Student: The target is a DUF5615 domain-containing protein from unclassified Bacteroidota, and the binder is an antibody Fv.

Target sequence: MVPVLTDENLSGPIIQAIQQSEADLDLVRVQDIGLMGADDRRLLEWAAEQDRVLLTHDRETVPHFAYERIRRGEEVIGVVVIDDQVAPGQIVPKILSLIVQKDMDQFNNRVFFLSG

Starting design: VH: QVQLVQSGAEVKKPGSSVKVSCKASGGTFEFHIVGWVRQAPGQGLEWVGSVIPAWGIINYARKFQGRVTITADKSSNIAYMELTSLRFEDTAVYYCARSLNDEDEINLWNFKIYLDVWGQGTTVTVSS VL: QSALTQPPSASGSPGQSVTISCTGTYNDIGAYNYVSWYQQHAGKVPKLMIFEVSKRPSGVPDRFSGSKSGNTASLTVSGLQAEDEADYYCSSKVGLGIRAVFGGGTKLTVL

Predicted complex (target, then binder):
Amino acid sequence: MVPVLTDENLSGPIIQAIQQSEADLDLVRVQDIGLMGADDRRLLEWAAEQDRVLLTHDRETVPHFAYERIRRGEEVIGVVVIDDQVAPGQIVPKILSLIVQKDMDQFNNRVFFLSG
Amino acid sequence: QVQLVQSGAEVKKPGSSVKVSCKASGGTFEFHIVGWVRQAPGQGLEWVGSVIPAWGIINYARKFQGRVTITADKSSNIAYMELTSLRFEDTAVYYCARSLNDEDEINLWNFKIYLDVWGQGTTVTVSS
Amino acid sequence: QSALTQPPSASGSPGQSVTISCTGTYNDIGAYNYVSWYQQHAGKVPKLMIFEVSKRPSGVPDRFSGSKSGNTASLTVSGLQAEDEADYYCSSKVGLGIRAVFGGGTKLTVL
Repeated sequence: MVPVLTDENLSGPIIQAIQQSEADLDLVRVQDIGLMGADDRRLLEWAAEQDRVLLTHDRETVPHFAYERIRRGEEVIGVVVIDDQVAPGQIVPKILSLIVQKDMDQFNNRVFFLSG
Repeated sequence: QVQLVQSGAEVKKPGSSVKVSCKASGGTFEFHIVGWVRQAPGQGLEWVGSVIPAWGIINYARKFQGRVTITADKSSNIAYMELTSLRFEDTAVYYCARSLNDEDEINLWNFKIYLDVWGQGTTVTVSS
Repeated sequence: QSALTQPPSASGSPGQSVTISCTGTYNDIGAYNYVSWYQQHAGKVPKLMIFEVSKRPSGVPDRFSGSKSGNTASLTVSGLQAEDEADYYCSSKVGLGIRAVFGGGTKLTVL
């Protein structure tokens, strides 16, 4: 399983359902590391420093800054963009399928879009 | 089905500018690659530049850097290409085209670039 | 910047096969599996015939096929028909981002 970082706006019910399904998952919340209110560039930098895939609902700004990092020759471990209009029961299995079954190198420099 | 409709033909003088619009109907291009391709009379296809509107990712062919600006209005589903300091050799048909996003995964290092849906073209004539 | 190199013309008789080459560099065709082929009839807009080297969009006959080896991609049109007479352009991703290049085009004549 790959380690993950969740941004502050990721739905609490989604996080809870992930943790209930995969108790051994290395999941860090932005809230837990004192980065609440940090811009997306700082989150991507921290995720890269910590070798974590970023889970987010942000389908515009996060992918934009992820590409800017790639263009500068900086690393993006990976991004999973989760549709915020899909119920946790439908989306959490798809999230777990990615983070349990894929290796770190399959996430590198990639954005995954998950929807219902 | 998605359709791309471009603005009408333009006649311009050397040194002036032209701005061509491309509107999507029956679909969107917010998260797609929108490409601009031109074809001078009797010549082949030439890539001018591309944009992904939602992410503000824009690339220009080196030949056009400094003279071309590609923008998009996400709320109206309209992309624009503006070419400045027009020359006689800029006389061409200018196409917009959209890629299909056929996967749930995008490799930011290696974007898939192929143009499935094409606009009708906009003829730009540069004459004195 | 750099265009991909195609022969300026190709020809064949009905029922025959014709192969059109598209030669680039490591930085485009060699490094990426994002080669496309476009068909353009006179006075018409281009039509995507092949993407990702060898894949056909829905509605494109299976007599159109694509391949690549090293820095050269190929389009093969088998069972040649009169309506196949057109200009054919290859295109490839080049470098980082959303940049591409086209070949110079090949005029296919059906004899």

How does this design sit on the target?

Tutor: All the structures and outcomes discussed here are computed predictions, and none is a laboratory measurement. Residues are numbered sequentially along each chain.

CDR-H3 runs along a target strand, with heavy Asp104, Ile106 and Leu108 making backbone hydrogen bonds to target Phe113, Val111 and Asn109, respectively. In CDR-H2, heavy Trp55 lies against target Glu60, Pro63, His64 and Phe113. Heavy Ile57 and Phe111 meet Tyr67 on a target helix, and light Leu96 rests on that helix's Ile70 and Arg71. Target Glu60 forms a salt bridge with heavy Lys74 in the framework and also lies near heavy Glu30.

Student: What happens in the first step, heavy N107R?

Tutor: Predicted affinity is far lower, so the starting design remains the parent sequence. Heavy Asn107 in CDR-H3 lies against target Arg110, whereas the arginine variant cannot be placed with confidence. A longer, positive side chain plausibly crowds and repels that target arginine.

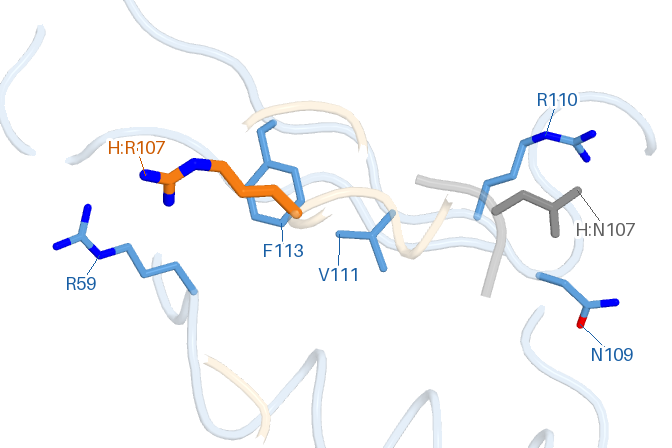
Heavy N107R is overlaid on the parent's pose, with the old side chain gray, the new one orange, and target residues including Asn109, Arg110 and Val111 blue. Here and below, any dashes link polar atoms that lie close in one sampled model; some don't hold up in repeat predictions, and the text doesn't count them.

Student: What about light Y34L, in CDR-L1?

Tutor: It scores above the parent sequence and is carried forward. Neither tyrosine nor leucine keeps a steady contact with the target here. Elsewhere, heavy Trp55 stops packing against target His64, but the contacts do not explain the gain.

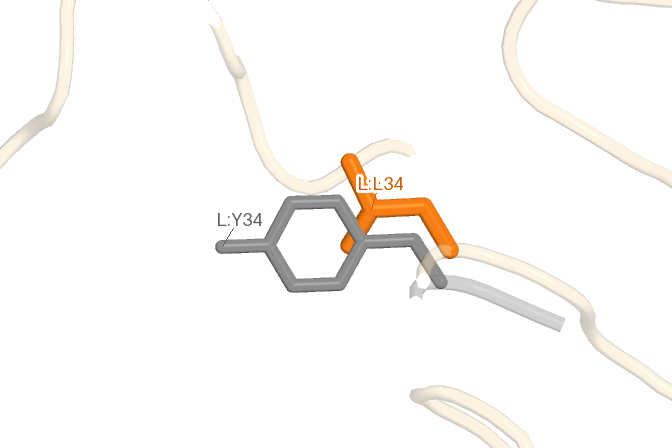
Light Y34L is shown with no target residue close enough to draw.

Student: How does heavy A54R fare?

Tutor: It is predicted to destabilize the complex greatly and is dropped. Heavy Ala54 in CDR-H2 only grazes target Glu60, and with arginine no reliable pose emerges. Opposite charges might look attractive, but the likely problem is finding room for so long a side chain.

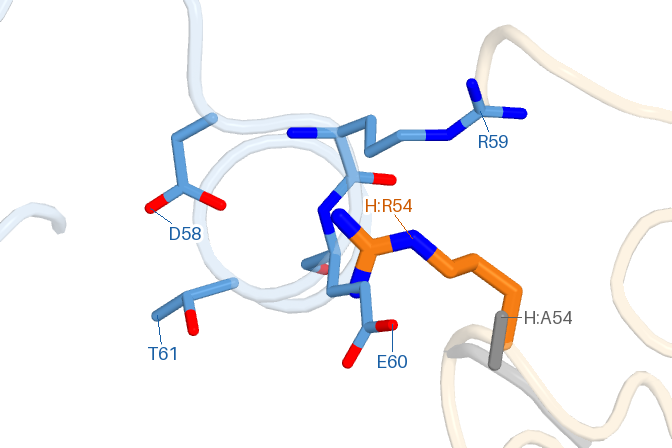
Heavy A54R is overlaid on the parent's pose beside target Asp58, Arg59, Glu60 and Thr61.

Student: And heavy I106K, in CDR-H3?

Tutor: The modelled interaction gets much weaker, so isoleucine stays. Heavy Ile106 pairs its backbone with target Val111 and presses its side chain against target Phe113. The lysine variant has no dependable placement. Burying a charge against an aromatic ring probably costs too much, and may disturb the backbone pairing as well.

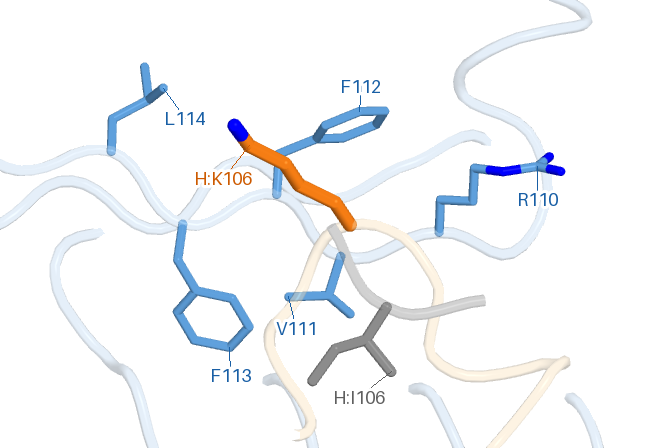
Heavy I106K is laid onto the parent's pose along target Arg110 through Leu114.

Student: The next step combines heavy N107Q, heavy L108Y and light G97F. What follows?

Tutor: The combination scores far below the parent sequence and is discarded. Beforehand, heavy Asn107 touches target Arg110, heavy Leu108 nestles among target Ala66, Tyr67, Ile70, Asn109 and Val111, and light Gly97 in CDR-L3 brushes target Tyr67. Afterwards the pose is uncertain. Each edit adds bulk, which suggests crowding, but this step cannot assign the blame.

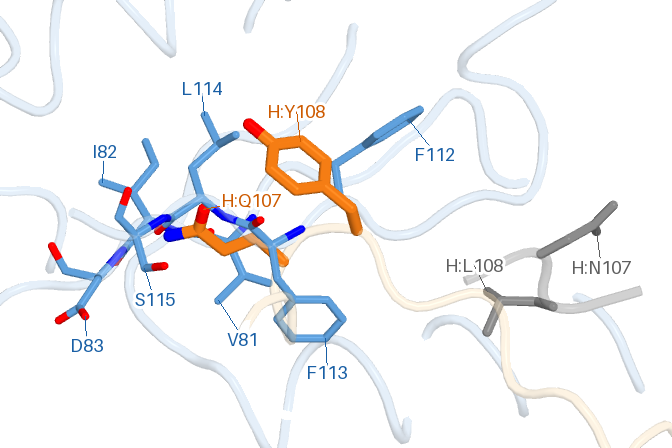
Heavy L108Y and N107Q are overlaid on the parent's pose, with target Val81 through Asp83 and Phe112 through Ser115 drawn.

Student: What does heavy F31H do?

Tutor: It makes predicted affinity much lower, and phenylalanine is retained. Heavy Phe31 in CDR-H1 lies against target Arg59 and Glu60, while the histidine variant finds no convincing position. The smaller, more polar ring may cover those residues less well or give its own loop less support.

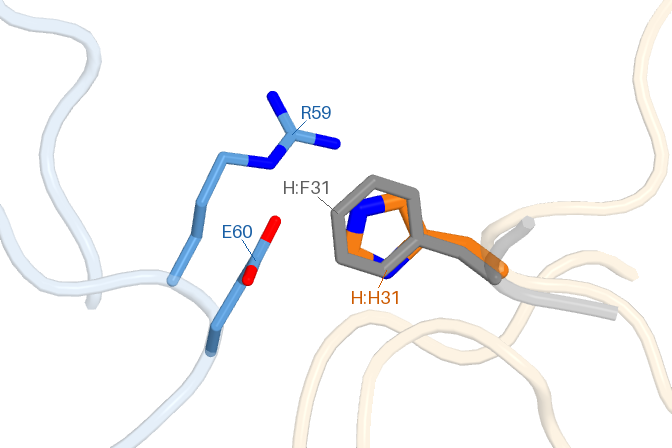
Heavy F31H is superimposed on the parent's pose near target Arg59 and Glu60.

Student: What about light G97I?

Tutor: This edit is predicted to destabilize the complex severely and is left behind. Light Gly97 only skims target Tyr67, and isoleucine leaves the binding arrangement unresolved. There may be little space here, or CDR-L3 may need a backbone shape that glycine allows. Either reading also fits the earlier combination containing light G97F.

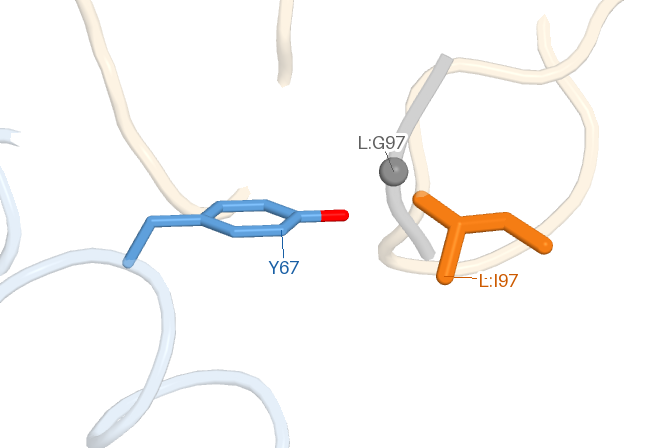
Light G97I is shown beside target Tyr67.

Student: How does heavy W109R compare?

Tutor: The modelled interaction gets stronger, and the edit joins the parent sequence. At this CDR-H3 position, arginine lies against target Ile70 and Asn109 just as tryptophan does. Its carbon chain may preserve the packing while its charged tip suits the solvent, though the unchanged contacts do not establish a reason.

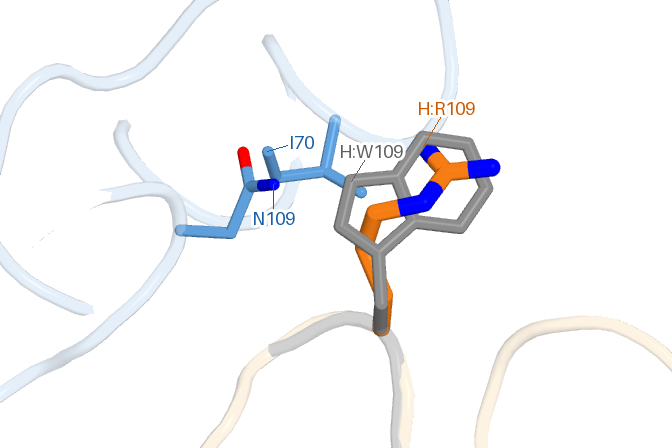
Heavy W109R is shown with target Ile70 and Asn109.

Student: And heavy D104G?

Tutor: Predicted affinity is about the same, and the parent sequence keeps aspartate. Both residues make the backbone hydrogen bond from CDR-H3 to target Phe113. That bond needs no side chain, which probably explains the tolerance.

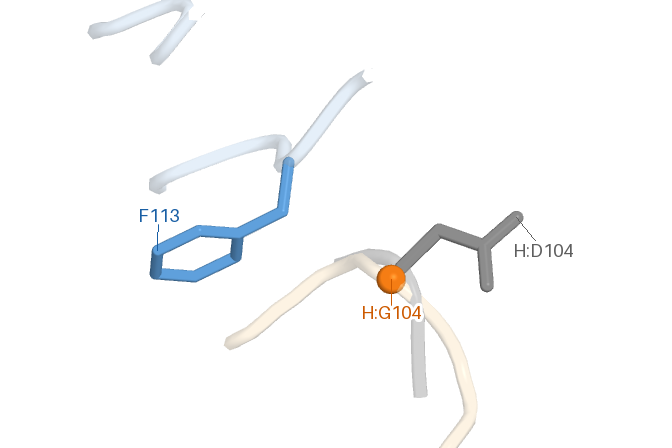
Heavy D104G is shown next to target Phe113.

Student: What comes of heavy W55M, heavy E105Q and light G97R together?

Tutor: They score far below the parent sequence, and none is kept. In the parent, heavy Trp55 donates a hydrogen bond to the backbone of target Arg59, bonds through its own backbone to target His64, and covers target Glu60, Pro63 and Phe113. Heavy Glu105 lies against target Arg110 and Phe112, forming a salt bridge with the arginine, and light Gly97 just reaches target Tyr67. The variant yields no trustworthy pose. Losing the ring, removing the charge and replacing the glycine could each contribute.

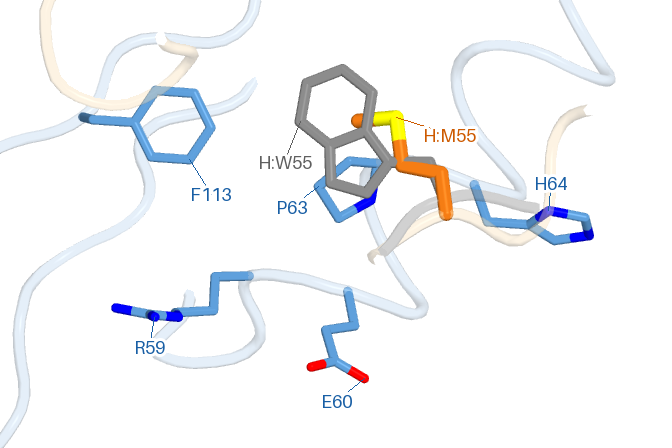
Heavy W55M is overlaid on the parent's pose among target Arg59, Glu60, Pro63, His64 and Phe113.

Student: What happens with heavy W55L alone?

Tutor: The modelled interaction becomes far weaker, so tryptophan remains. Of its contacts, leucine retains only the packing against target Pro63. Nearby, heavy Phe31 shifts from target Arg59 and Glu60 to Phe113, and heavy Glu30 leaves target Glu60 for a salt bridge with target Arg59. These adjustments apparently cannot replace a broad ring that both packs and donates a hydrogen bond.

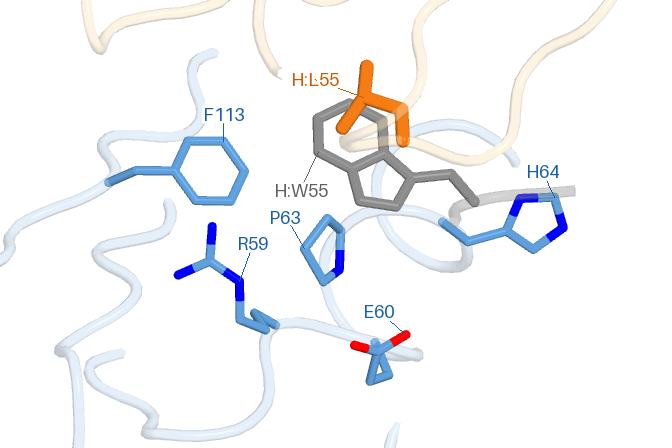
Heavy W55L is shown with target Arg59, Glu60, Pro63, His64 and Phe113.

Student: How about light K93N, in CDR-L3?

Tutor: Predicted affinity is lower, and the edit is set aside. Neither residue has a lasting contact with the target, so the interface offers no direct explanation. An effect on loop shape is possible.

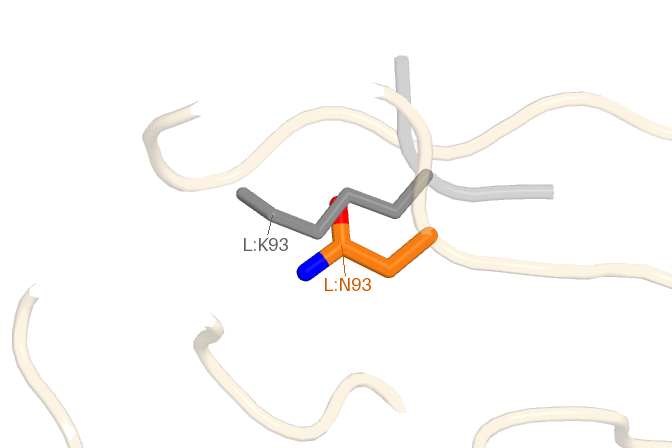
Light K93N appears with no target residue within drawing range.

Student: What is the result of heavy E30K, H32Y and E105V?

Tutor: Together they are predicted to stabilize the complex, and all enter the parent sequence. In CDR-H1, heavy Glu30 sits near the like charge of target Glu60, whereas its lysine replacement packs against target Phe113. Heavy position 32 has no steady target contact before or after. Heavy Val105 gives up the salt bridge but still lies against target Arg110 and Phe112.

Elsewhere, heavy Trp55 gains packing with target Val111 and heavy Lys74 with target Glu60, while heavy Phe31 loses its contacts with target Arg59 and Glu60. Relief of repulsion and valine's preference for strands are both plausible contributors, but no edit is isolated here.

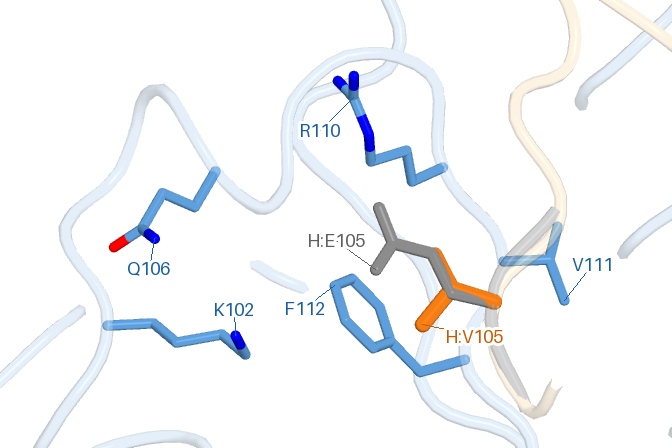
Heavy E105V is shown with target Lys102, Gln106, Arg110, Val111 and Phe112.

Student: What does heavy F111G change?

Tutor: Predicted affinity is far lower, so the parent sequence stands. Heavy Phe111 in CDR-H3 rests against target Tyr67, and glycine loses that contact. Heavy Leu108 also stops packing against target Asn109, and heavy Lys30 trades target Phe113 for a salt bridge with target Glu60. Heavy Phe31 regains target Arg59 and heavy Asn59 forms a hydrogen bond to target Tyr67, but these seem unable to offset the missing ring and a possibly looser loop.

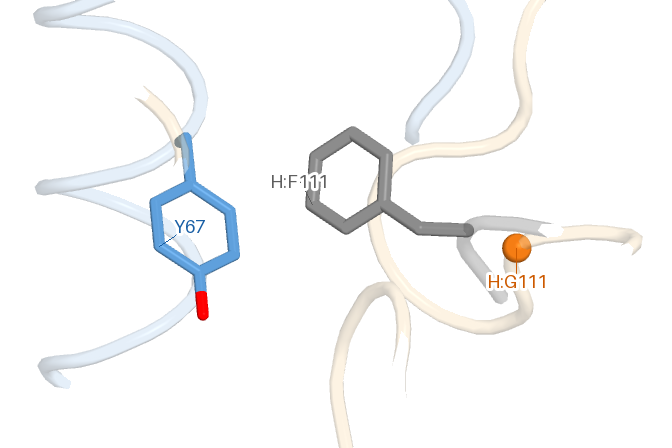
Heavy F111G is shown beside target Tyr67.

Student: And heavy K30E, D102P and D104N?

Tutor: That set scores below the parent sequence and is not adopted. Returning to heavy Glu30 removes its position's contact with target Phe113 and puts a negative charge back near target Glu60. In CDR-H3, heavy position 102 still makes no steady target contact, and heavy Asn104 keeps the backbone bond to target Phe113.

Heavy Phe31 regains target Arg59, while packing is lost between heavy Trp55 and target Val111 and between heavy Lys74 and target Glu60. This reverses several changes that accompany heavy E30K, which points toward position 30, although the other edits may contribute.

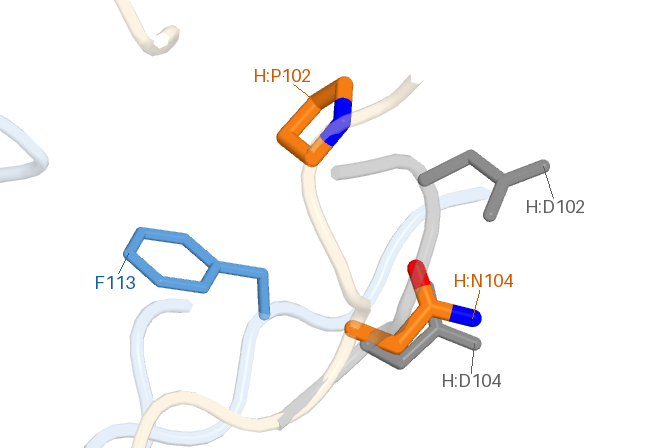
Heavy D104N and D102P are shown with target Phe113.

Student: Which design comes out best overall?

Tutor: The one carrying light Y34L with heavy E30K, H32Y, E105V and W109R. It scores far above the starting design, and its interface is predicted with confidence.

Final design: VH: QVQLVQSGAEVKKPGSSVKVSCKASGGTFKFYIVGWVRQAPGQGLEWVGSVIPAWGIINYARKFQGRVTITADKSSNIAYMELTSLRFEDTAVYYCARSLNDEDVINLRNFKIYLDVWGQGTTVTVSS VL: QSALTQPPSASGSPGQSVTISCTGTYNDIGAYNLVSWYQQHAGKVPKLMIFEVSKRPSGVPDRFSGSKSGNTASLTVSGLQAEDEADYYCSSKVGLGIRAVFGGGTKLTVL

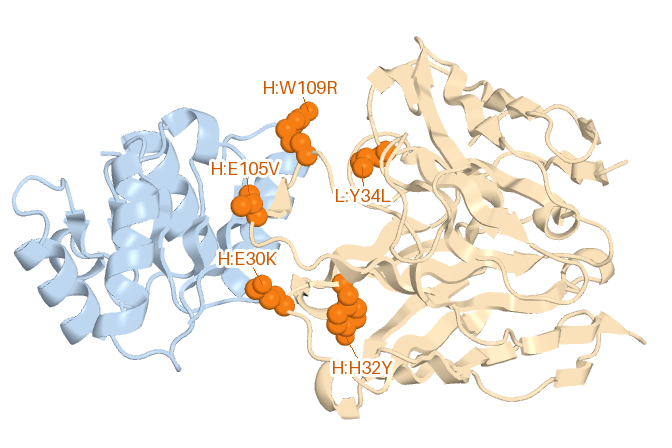
The whole final complex is shown with the target pale blue, the binder pale orange, and side chains that differ from the start as orange spheres.

Student: What does this target want from a binder?

Tutor: The predictions favor a CDR-H3 that pairs its backbone with the target from Asn109 to Phe113, with hydrophobic heavy Ile106 and Leu108 and a small, neutral heavy Asn107. They favor aromatic anchors too: heavy Trp55 around target Arg59, Pro63 and Phe113, and heavy Phe111 against target Tyr67. Phenylalanine is preferred to histidine at heavy 31, while heavy 104 seems to contribute mainly its backbone.

Arginine suits heavy 109 and leucine suits light 34. Heavy Lys30, Tyr32 and Val105 are favored as a group, suggesting that an acid near target Glu60 is best avoided and the salt bridge to target Arg110 is dispensable. The predictions argue against arginine at heavy 54 or 107, lysine at heavy 106, asparagine at light 93, bulk at light Gly97, and shrinking either aromatic anchor.